Client: My target is the HIT domain of Caenorhabditis elegans NitFhit: GGLKFARFNIPADHIFYSTPHSFVFVNLKPVTDGHVLVSPKRVVPRLTDLTDAETADLFIVAKKVQAMLEKHHNVTSTTICVQDGKDAGQTVPHVHIHILPRRAGDFGD

My starting antibody Fv is: VH: QVQLQQSGPRLVRPSQTLSLTCAISGDSIGSLMTVYSWIRQSPSRGLEWLGRTAKDRKTGNKYAVSVESRITVNPDTSRNQFTLQLNSVTPEDTALYYCARANALNIFGLAFDYWGQGTLVTVSS VL: QSALTQPASVSGSPGQSITISCTGTSSDVDDIDGVHWYQQHPDKAPKVLLYEDSERPSGVSSRFSGSKSGNTASLTISGLQAEDQADYHCQSLTDDVRVVFGGGTKLTVL

The predicted pose of the binder on its target:
Amino acid sequence: GGLKFARFNIPADHIFYSTPHSFVFVNLKPVTDGHVLVSPKRVVPRLTDLTDAETADLFIVAKKVQAMLEKHHNVTSTTICVQDGKDAGQTVPHVHIHILPRRAGDFGD
Amino acid sequence: QVQLQQSGPRLVRPSQTLSLTCAISGDSIGSLMTVYSWIRQSPSRGLEWLGRTAKDRKTGNKYAVSVESRITVNPDTSRNQFTLQLNSVTPEDTALYYCARANALNIFGLAFDYWGQGTLVTVSS
Amino acid sequence: QSALTQPASVSGSPGQSITISCTGTSSDVDDIDGVHWYQQHPDKAPKVLLYEDSERPSGVSSRFSGSKSGNTASLTISGLQAEDQADYHCQSLTDDVRVVFGGGTKLTVL
């Protein structure tokens, strides 16, 4: 089986790391190479609705995943961001951290 | 406020290249957060996505299968715009052409939140 | 021919509710893929109405709602108003991340 991400089911073969509070999955329809997501297992829409334990676990997992992805993609930089709330660009009402490996010139920066 | 302003010719002869430009304000073509596409509309085919800008070398450009042999979409970061080039056009390429923006961080799809004003391109002799 | 099938037209009277369907002819519409809906008034560009099957952007009336069951997504407009007269398009992604649109539905408010 998989895990719930809001009303969606994330297949088990897209989940490559988890803890009691959090899970990590690959983006199902990625536009950017290596786009990975870290989400609490409890379905909650806003970052401020997390418990302290959930918050700590989520960001510790993000840090570990960043290190893993930088090694895997042979890069030394990562963008980590949260779009929290509809007006910030959150399209799925479930807390998630975007992790994007970065390299020079990839977005014209 | 994001705005997409289109420009380009309204009449193109068969076998020529259709070239359109979409100038962006209120956002950057190089933004990690957004991706830009060309979409056309005709009475016979409705809305038809043509392709989008490349975000990185590995994922590359993405184009609709129906046009992939004839299309190029290029970003221009210095002018904050992107272009459509569609080669070897026929009268069947007559359509209303739009540029449009989507959130590049979308997980379940590309929802186009801003659209250009549209450019009606007629392909005829 | 579109991989997403919509009725060509629907009609309703002010105050009524109507539903527009969007059915996949392949695996383009499934439980994981989000379906987006656009409203397009004459001589205007499409405007996103719903995304991810049922989520409304800020500023879109709660009269517009969406659902998905199996390979069919549905847009419901309640309390129909004259300004709802427009074309409605559904949209999804293929597995290889290409965009597909439905054929569109013309809504007439009588």
């Amino acid at each position: 089986g998989g895990l719930k991400f809001a009303r969606f089911n994330i297949p088990a073969d897209h989940i490559f790391y988890s803890t009691p509070h959090s899970f990590v999955f690959v983006n199902l329809k990625p536009v950017t190479d290596g786009h990975v997501l870290v989400s609490p297992k409890r379905v909650v829409p806003r970052l401020t609705d997390l418990t302290d334990a959930e918050t700590a676990d989520l960001f510790i997992v993000a840090k570990k995943v960043q290190a893993m992805l930088e090694k895997h993609h042979n890069v030394t930089s990562t963008t980590i961001c949260v779009q929290d709330g509809k007006d910030a660009g959150q399209t799925v009402p479930h807390v998630h951290i975007h992790i994007l490996p970065r390299r020079a010139g990839d977005f014209g920066d | 406020q994001v705005q997409l302003q289109q420009s380009g010719p309204r009449l193109v002869r068969p076998s020529q290249t259709l070239s359109l430009t979409c100038a962006i304000s209120g956002d950057s073509i190089g933004s990690l957060m957004t991706v830009y596409s060309w979409i056309r509309q005709s009475p016979s085919r409705g809305l038809e996505w043509l392709g989008r800008t490349a975000k990185d070398r590995k994922t590359g450009n993405k184009y609709a299968v129906s046009v992939e042999s004839r299309i190029t979409v290029n970003p221009d970061t210095s002018r904050n715009q992107f272009t459509l080039q569609l080669n070897s056009v026929t009268p069947e390429d007559t359509a209303l052409y739009y540029c449009a923006r989507a959130n590049a961080l979308n997980i379940f799809g590309l929802a186009f939140d801003y659209w250009g004003q549209g450019t009606l391109v007629t392909v005829s002799s | 021919q579109s991989a997403l099938t919509q009725p060509a037209s629907v009609s309703g009277s002010p105050g009524q509710s109507i539903t527009i369907s969007c059915t996949g002819t392949s695996s383009d519409v499934d439980d994981i893929d989000g379906v987006h809906w656009y409203q397009q008034h004459p001589d205007k560009a499409p405007k996103v109405l719903l995304y991810e099957d049922s989520e409304r952007p800020s500023g879109v009336s709660s009269r517009f709602s969406g659902s998905k069951s199996g390979n069919t997504a549905s847009l419901t407009i309640s309390g129909l108003q004259a300004e709802d007269q427009a074309d409605y398009h559904c949209q999804s992604l293929t597995d290889d991340v290409r965009v597909v649109f439905g054929g569109g539905t013309k809504l007439t408010v009588l």

Where do they meet?

Consultant: The heavy CDR3 lies against target Phe5, Leu37, His96 and His98, the heavy CDR2 meets target Val31 to Asp33, and the light chain forms salt bridges with target Arg7 and Lys29. Numbering is sequential along each chain, and residues not marked heavy or light are the target's. All structures and binding changes here come from computation, not measurement.

Client: The first round pairs heavy Ile107→Val with light Thr94→Asp. The isoleucine touches Phe5, Leu37 and His96; the threonine's backbone hydrogen-bonds to Lys29.

Consultant: The pair is predicted to bind more weakly, so the start remains our reference, the best design so far. Valine loses His96, while the backbone bond survives. Either mutation could be responsible.

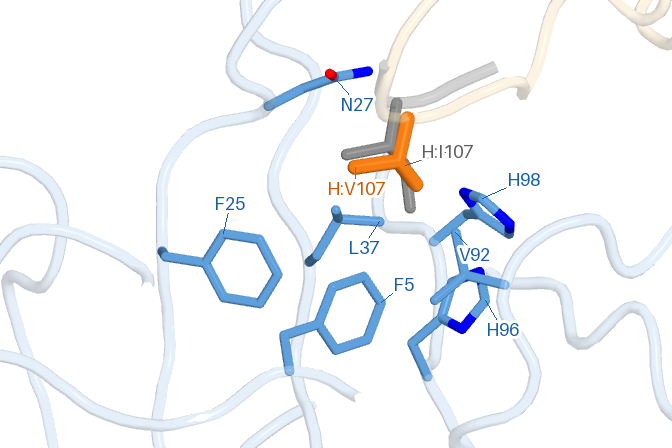
Heavy Ile107→Val near Phe5, Leu37 and His96, with the old side chain gray, the new orange and target residues blue. Only one of the repeated predictions is pictured each time, with dashes for its possible hydrogen bonds; the description keeps to bonds found in a majority of the models.

Client: What about heavy Thr59→Ile? The threonine rests against Asp33.

Consultant: Predicted affinity is about the same, and the reference stays. Isoleucine spreads across Pro30 to Asp33, but heavy Lys55 loses contacts, perhaps cancelling the gain.

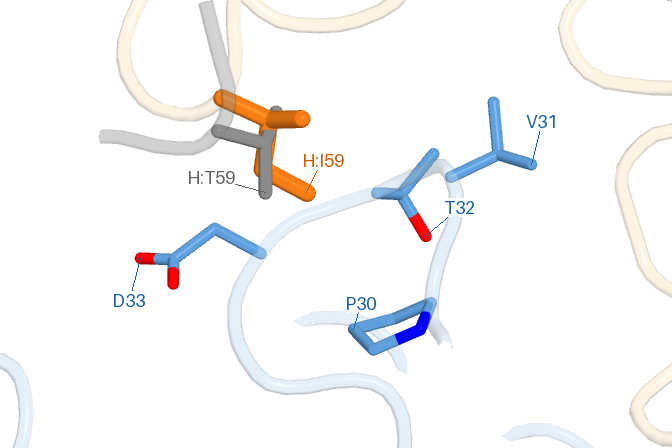
Heavy Thr59→Ile beside Pro30, Val31, Thr32 and Asp33.

Client: And light Ser58→Tyr, where serine hydrogen-bonds to Asp87?

Consultant: No real change in affinity is expected, so it is dropped. Tyrosine lies against Lys86 and Asp87, apparently an even trade for the bond.

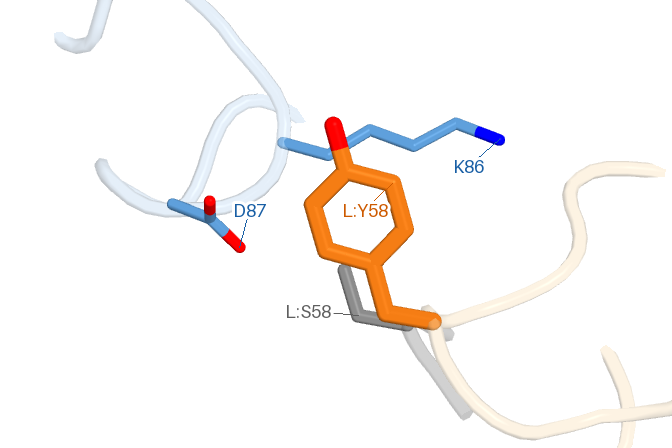
Light Ser58→Tyr beside Lys86 and Asp87.

Client: Next come heavy Leu32→Phe, Lys58→Ile and Thr59→Ile, with light Ser54→Ile. The leucine touches Thr79, Leu100 and Phe107, the lysine and threonine touch Asp33, and the serine grazes Arg7.

Consultant: This design is predicted to bind more tightly and becomes the reference. Phenylalanine meets Thr79 and Cys81, both new heavy isoleucines meet Thr32, and light Ile54 leans on Arg7. Heavy Ile58 also reaches Arg102, which gains a salt bridge with heavy Asp56. Nonpolar packing and that bridge plausibly help, but no mutation earns individual credit.

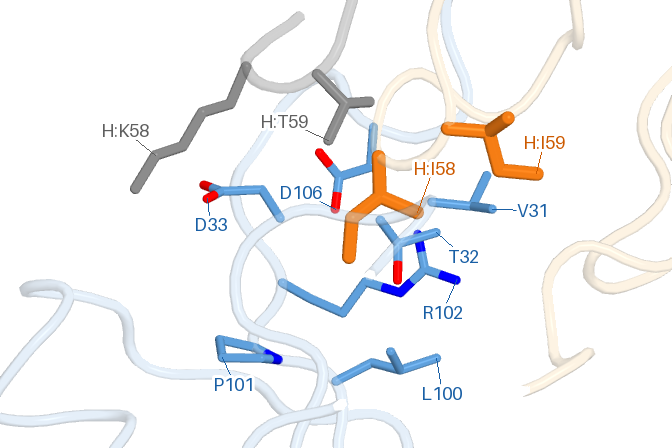
Heavy Lys58→Ile and Thr59→Ile near Thr32, Asp33 and Arg102, with the old binder laid onto the new pose.

Client: How do heavy Phe108→Tyr and light Arg56→Trp fare? The phenylalanine contacts Phe8 and Val92; the arginine's backbone bonds to Lys86.

Consultant: Modelled binding hardly moves, and neither is kept. Tyrosine trades Val92 for Leu28, while tryptophan covers Lys86, Gln90, Thr91 and Pro93. The contacts don't explain why this broader coverage brings nothing.

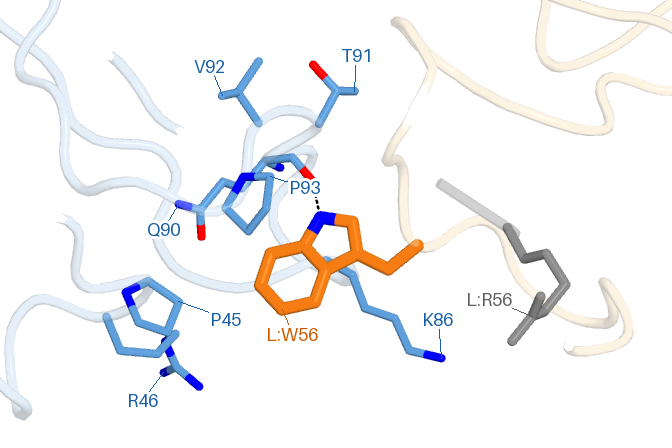
Light Arg56→Trp near Lys86, Gln90, Thr91 and Pro93.

Client: Take heavy Ile58→Leu with heavy Ile107→Val. The former position touches Thr32 and Arg102, the latter Phe5, Leu37 and His96.

Consultant: They are expected to leave affinity much as it is, so the reference holds. Leucine keeps both partners and valine gives up His96. Such conservative swaps seem tolerated, casting suspicion on light Asp94 in the first round.

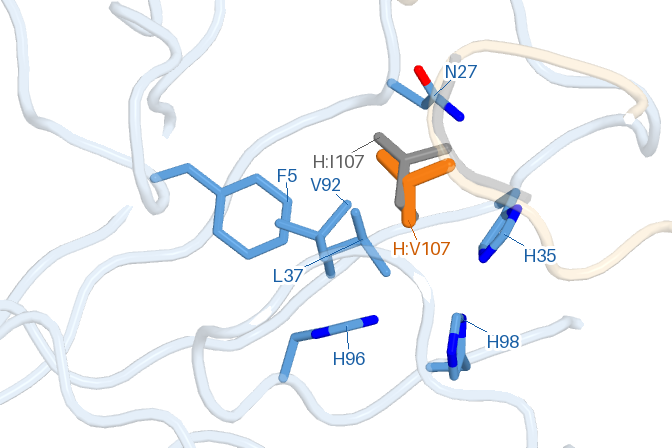
Heavy Ile107→Val among Phe5, Leu37 and His96.

Client: What of heavy Leu105→Asp with light Thr94→Trp? The leucine sits against Cys81, Gln83 and His98; the threonine now just brushes Lys29.

Consultant: The design is predicted to bind far more weakly and is discarded. Aspartate hydrogen-bonds to Gln83, Thr91, His96 and His98, while tryptophan finds no lasting partner. Burying a charge may cost more than those bonds repay, though tryptophan could contribute.

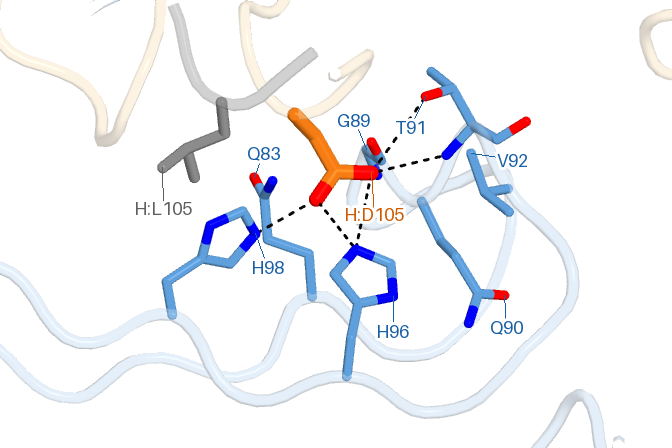
Heavy Leu105→Asp among Gln83, Thr91, His96 and His98.

Client: And heavy Leu105→Asn alone, from those same contacts?

Consultant: That is expected to reduce affinity, so leucine stays. Asparagine bonds to Gln83 and the Gly89 backbone but loses the packing. Even without a charge, a polar group seems a poor substitute here.

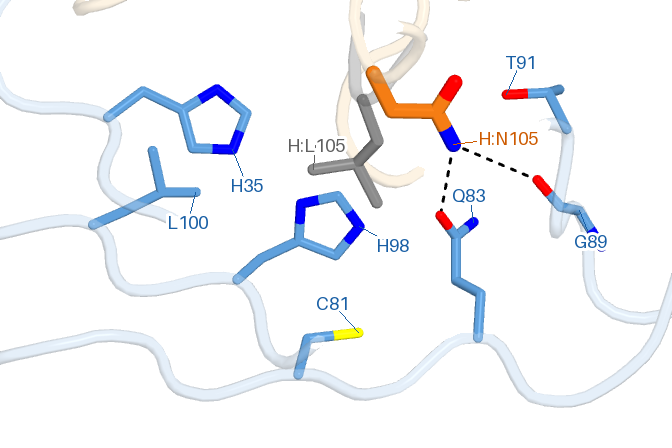
Heavy Leu105→Asn near Cys81, Gln83, Gly89 and His98.

Client: Another round combines heavy Thr34→Ile and Ile107→Val. The threonine has no stable target contact; the isoleucine still meets Phe5, Leu37 and His96.

Consultant: Together they are predicted to bind slightly more tightly, and both enter the reference. Valine exchanges His96 for Val92, and heavy Ile34 stays off the target. Since valine brings no gain in its other pairings, heavy Ile34 may help indirectly, perhaps by settling its loop.

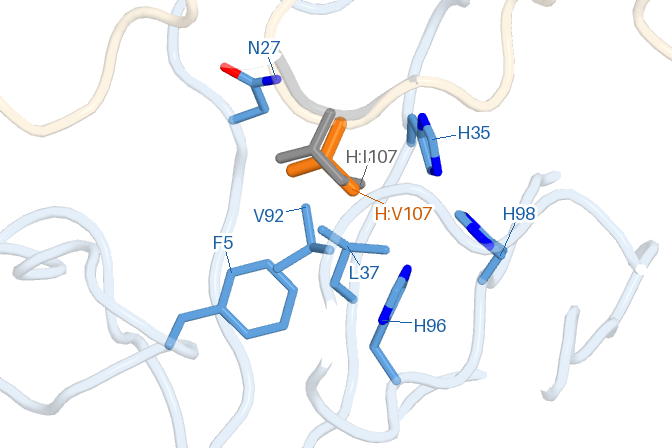
Heavy Ile107→Val beside Phe5, Leu37 and Val92.

Client: Now heavy Arg52→Met and Ile58→Gln. The arginine bonds to the Val31 backbone; the isoleucine touches Thr32, Leu100 and Arg102.

Consultant: Weaker binding is predicted, and neither carries forward. Methionine only skims Val31. Glutamine bonds to Arg102 and the Pro101 backbone but leaves Leu100. Losing either the arginine's bond or the nonpolar packing could explain it.

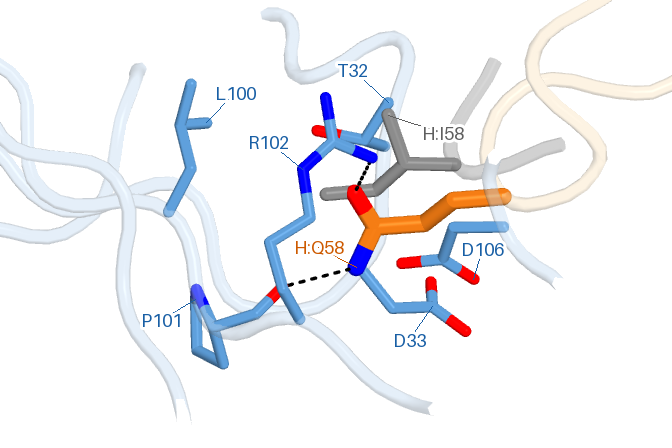
Heavy Ile58→Gln near Thr32, Leu100, Pro101 and Arg102.

Client: What does heavy Gly60→Lys do? The glycine has no consistent target partner.

Consultant: It is expected to enhance affinity slightly and joins the reference. Lysine only just reaches Val31 and Asp33, so loose attraction to the aspartate's negative charge is a possible reason.

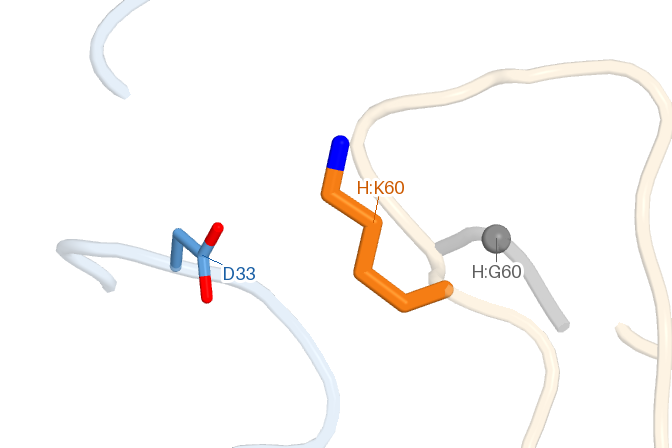
Heavy Gly60→Lys beside Asp33.

Client: Consider heavy Ala104→Pro with light Asp33→Ser, Val35→Phe and Ile54→Ser. The alanine touches Val31, the aspartate grazes Phe8, the valine has no firm target contact, and the isoleucine meets Arg7.

Consultant: This set is predicted to bind far more weakly, leaving the reference unchanged. No reliable pose emerges, so contacts cannot explain it. Proline might distort the heavy CDR3, or phenylalanine crowd the light chain's interior.

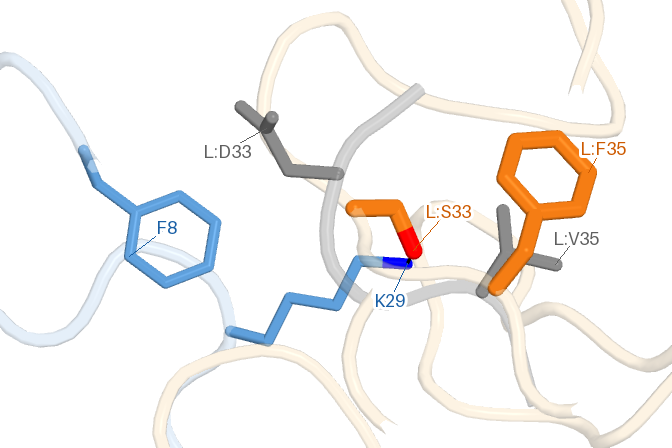
Light Asp33→Ser and Val35→Phe with target Phe8 and Lys29.

Client: How about light Val29→Ile and Val97→Ala? The first valine is off the interface; the second touches Lys29, Pro30 and Val31.

Consultant: Slightly tighter binding is predicted, making this the reference. Alanine keeps Pro30 and Val31, while heavy Ile58 gains a backbone bond with Asp33 and heavy Phe32 reaches Leu100. The binder may settle a little differently, through either mutation.

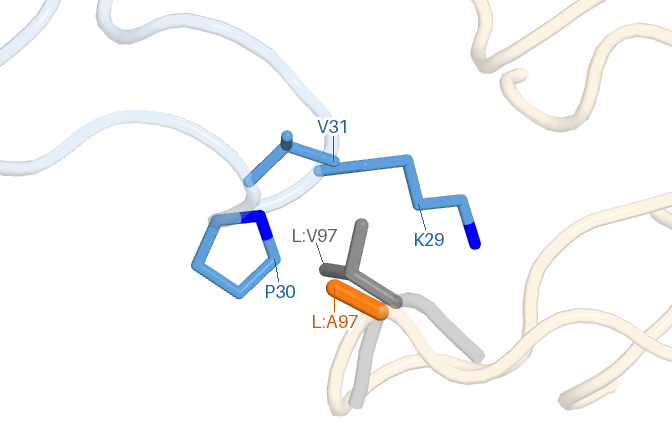
Light Val97→Ala beside Lys29, Pro30 and Val31.

Client: And heavy Lys55→Ser? The lysine bonds to the Phe107 backbone.

Consultant: Computed affinity stays about level, so lysine remains. Serine scarcely reaches Asp106, but a new salt bridge between heavy Arg57 and target Asp109 may compensate.

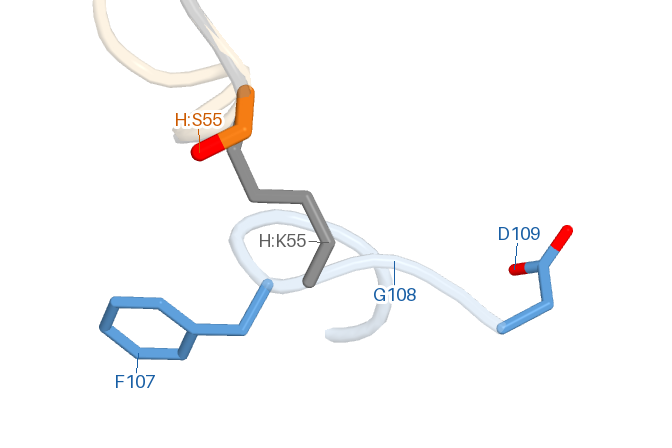
Heavy Lys55→Ser near Phe107, Gly108 and Asp109.

Client: Which design is best overall?

Consultant: The current reference, with a confidently modelled interface, is predicted to bind far more tightly than the start: VH: QVQLQQSGPRLVRPSQTLSLTCAISGDSIGSFMIVYSWIRQSPSRGLEWLGRTAKDRIIKNKYAVSVESRITVNPDTSRNQFTLQLNSVTPEDTALYYCARANALNVFGLAFDYWGQGTLVTVSS VL: QSALTQPASVSGSPGQSITISCTGTSSDIDDIDGVHWYQQHPDKAPKVLLYEDIERPSGVSSRFSGSKSGNTASLTISGLQAEDQADYHCQSLTDDARVVFGGGTKLTVL

It carries heavy Leu32→Phe, Thr34→Ile, Lys58→Ile, Thr59→Ile, Gly60→Lys and Ile107→Val, plus light Val29→Ile, Ser54→Ile and Val97→Ala.

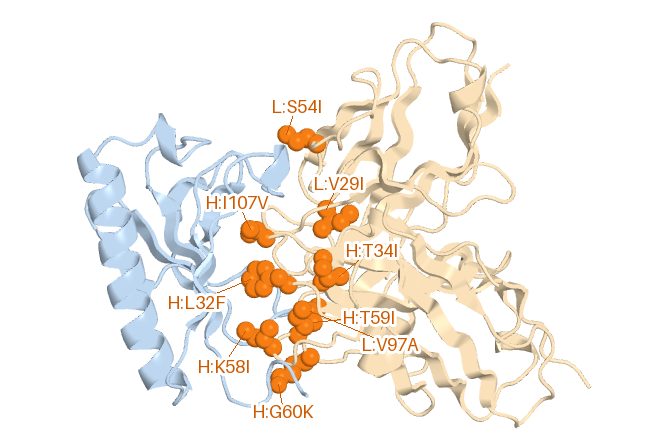
The final complex, with the target pale blue, the binder pale orange and changed side chains as orange spheres.

Client: So what does this target want?

Consultant: The predictions favor a nonpolar heavy CDR3: leucine at 105 against Cys81, Gln83 and His98, valine or isoleucine at 107 against Phe5 and Leu37, and an aromatic at 108 against Phe8. They also favor hydrophobic side chains at heavy 32 and 58, near Leu100, and light 54, against Arg7, though that evidence comes from combined mutations.

Around this packing, the best design pairs opposite charges: light Asp53 with Arg7, light Asp33 and Asp95 with Lys29, and heavy Asp56 with Arg102.

The predictions argue against polar replacements at heavy 105 and, less certainly, heavy 58, even when they add hydrogen bonds. Extra aromatic bulk at light 56 or 58 shows no benefit, and the combination containing heavy Pro104 and light Phe35 is one to avoid.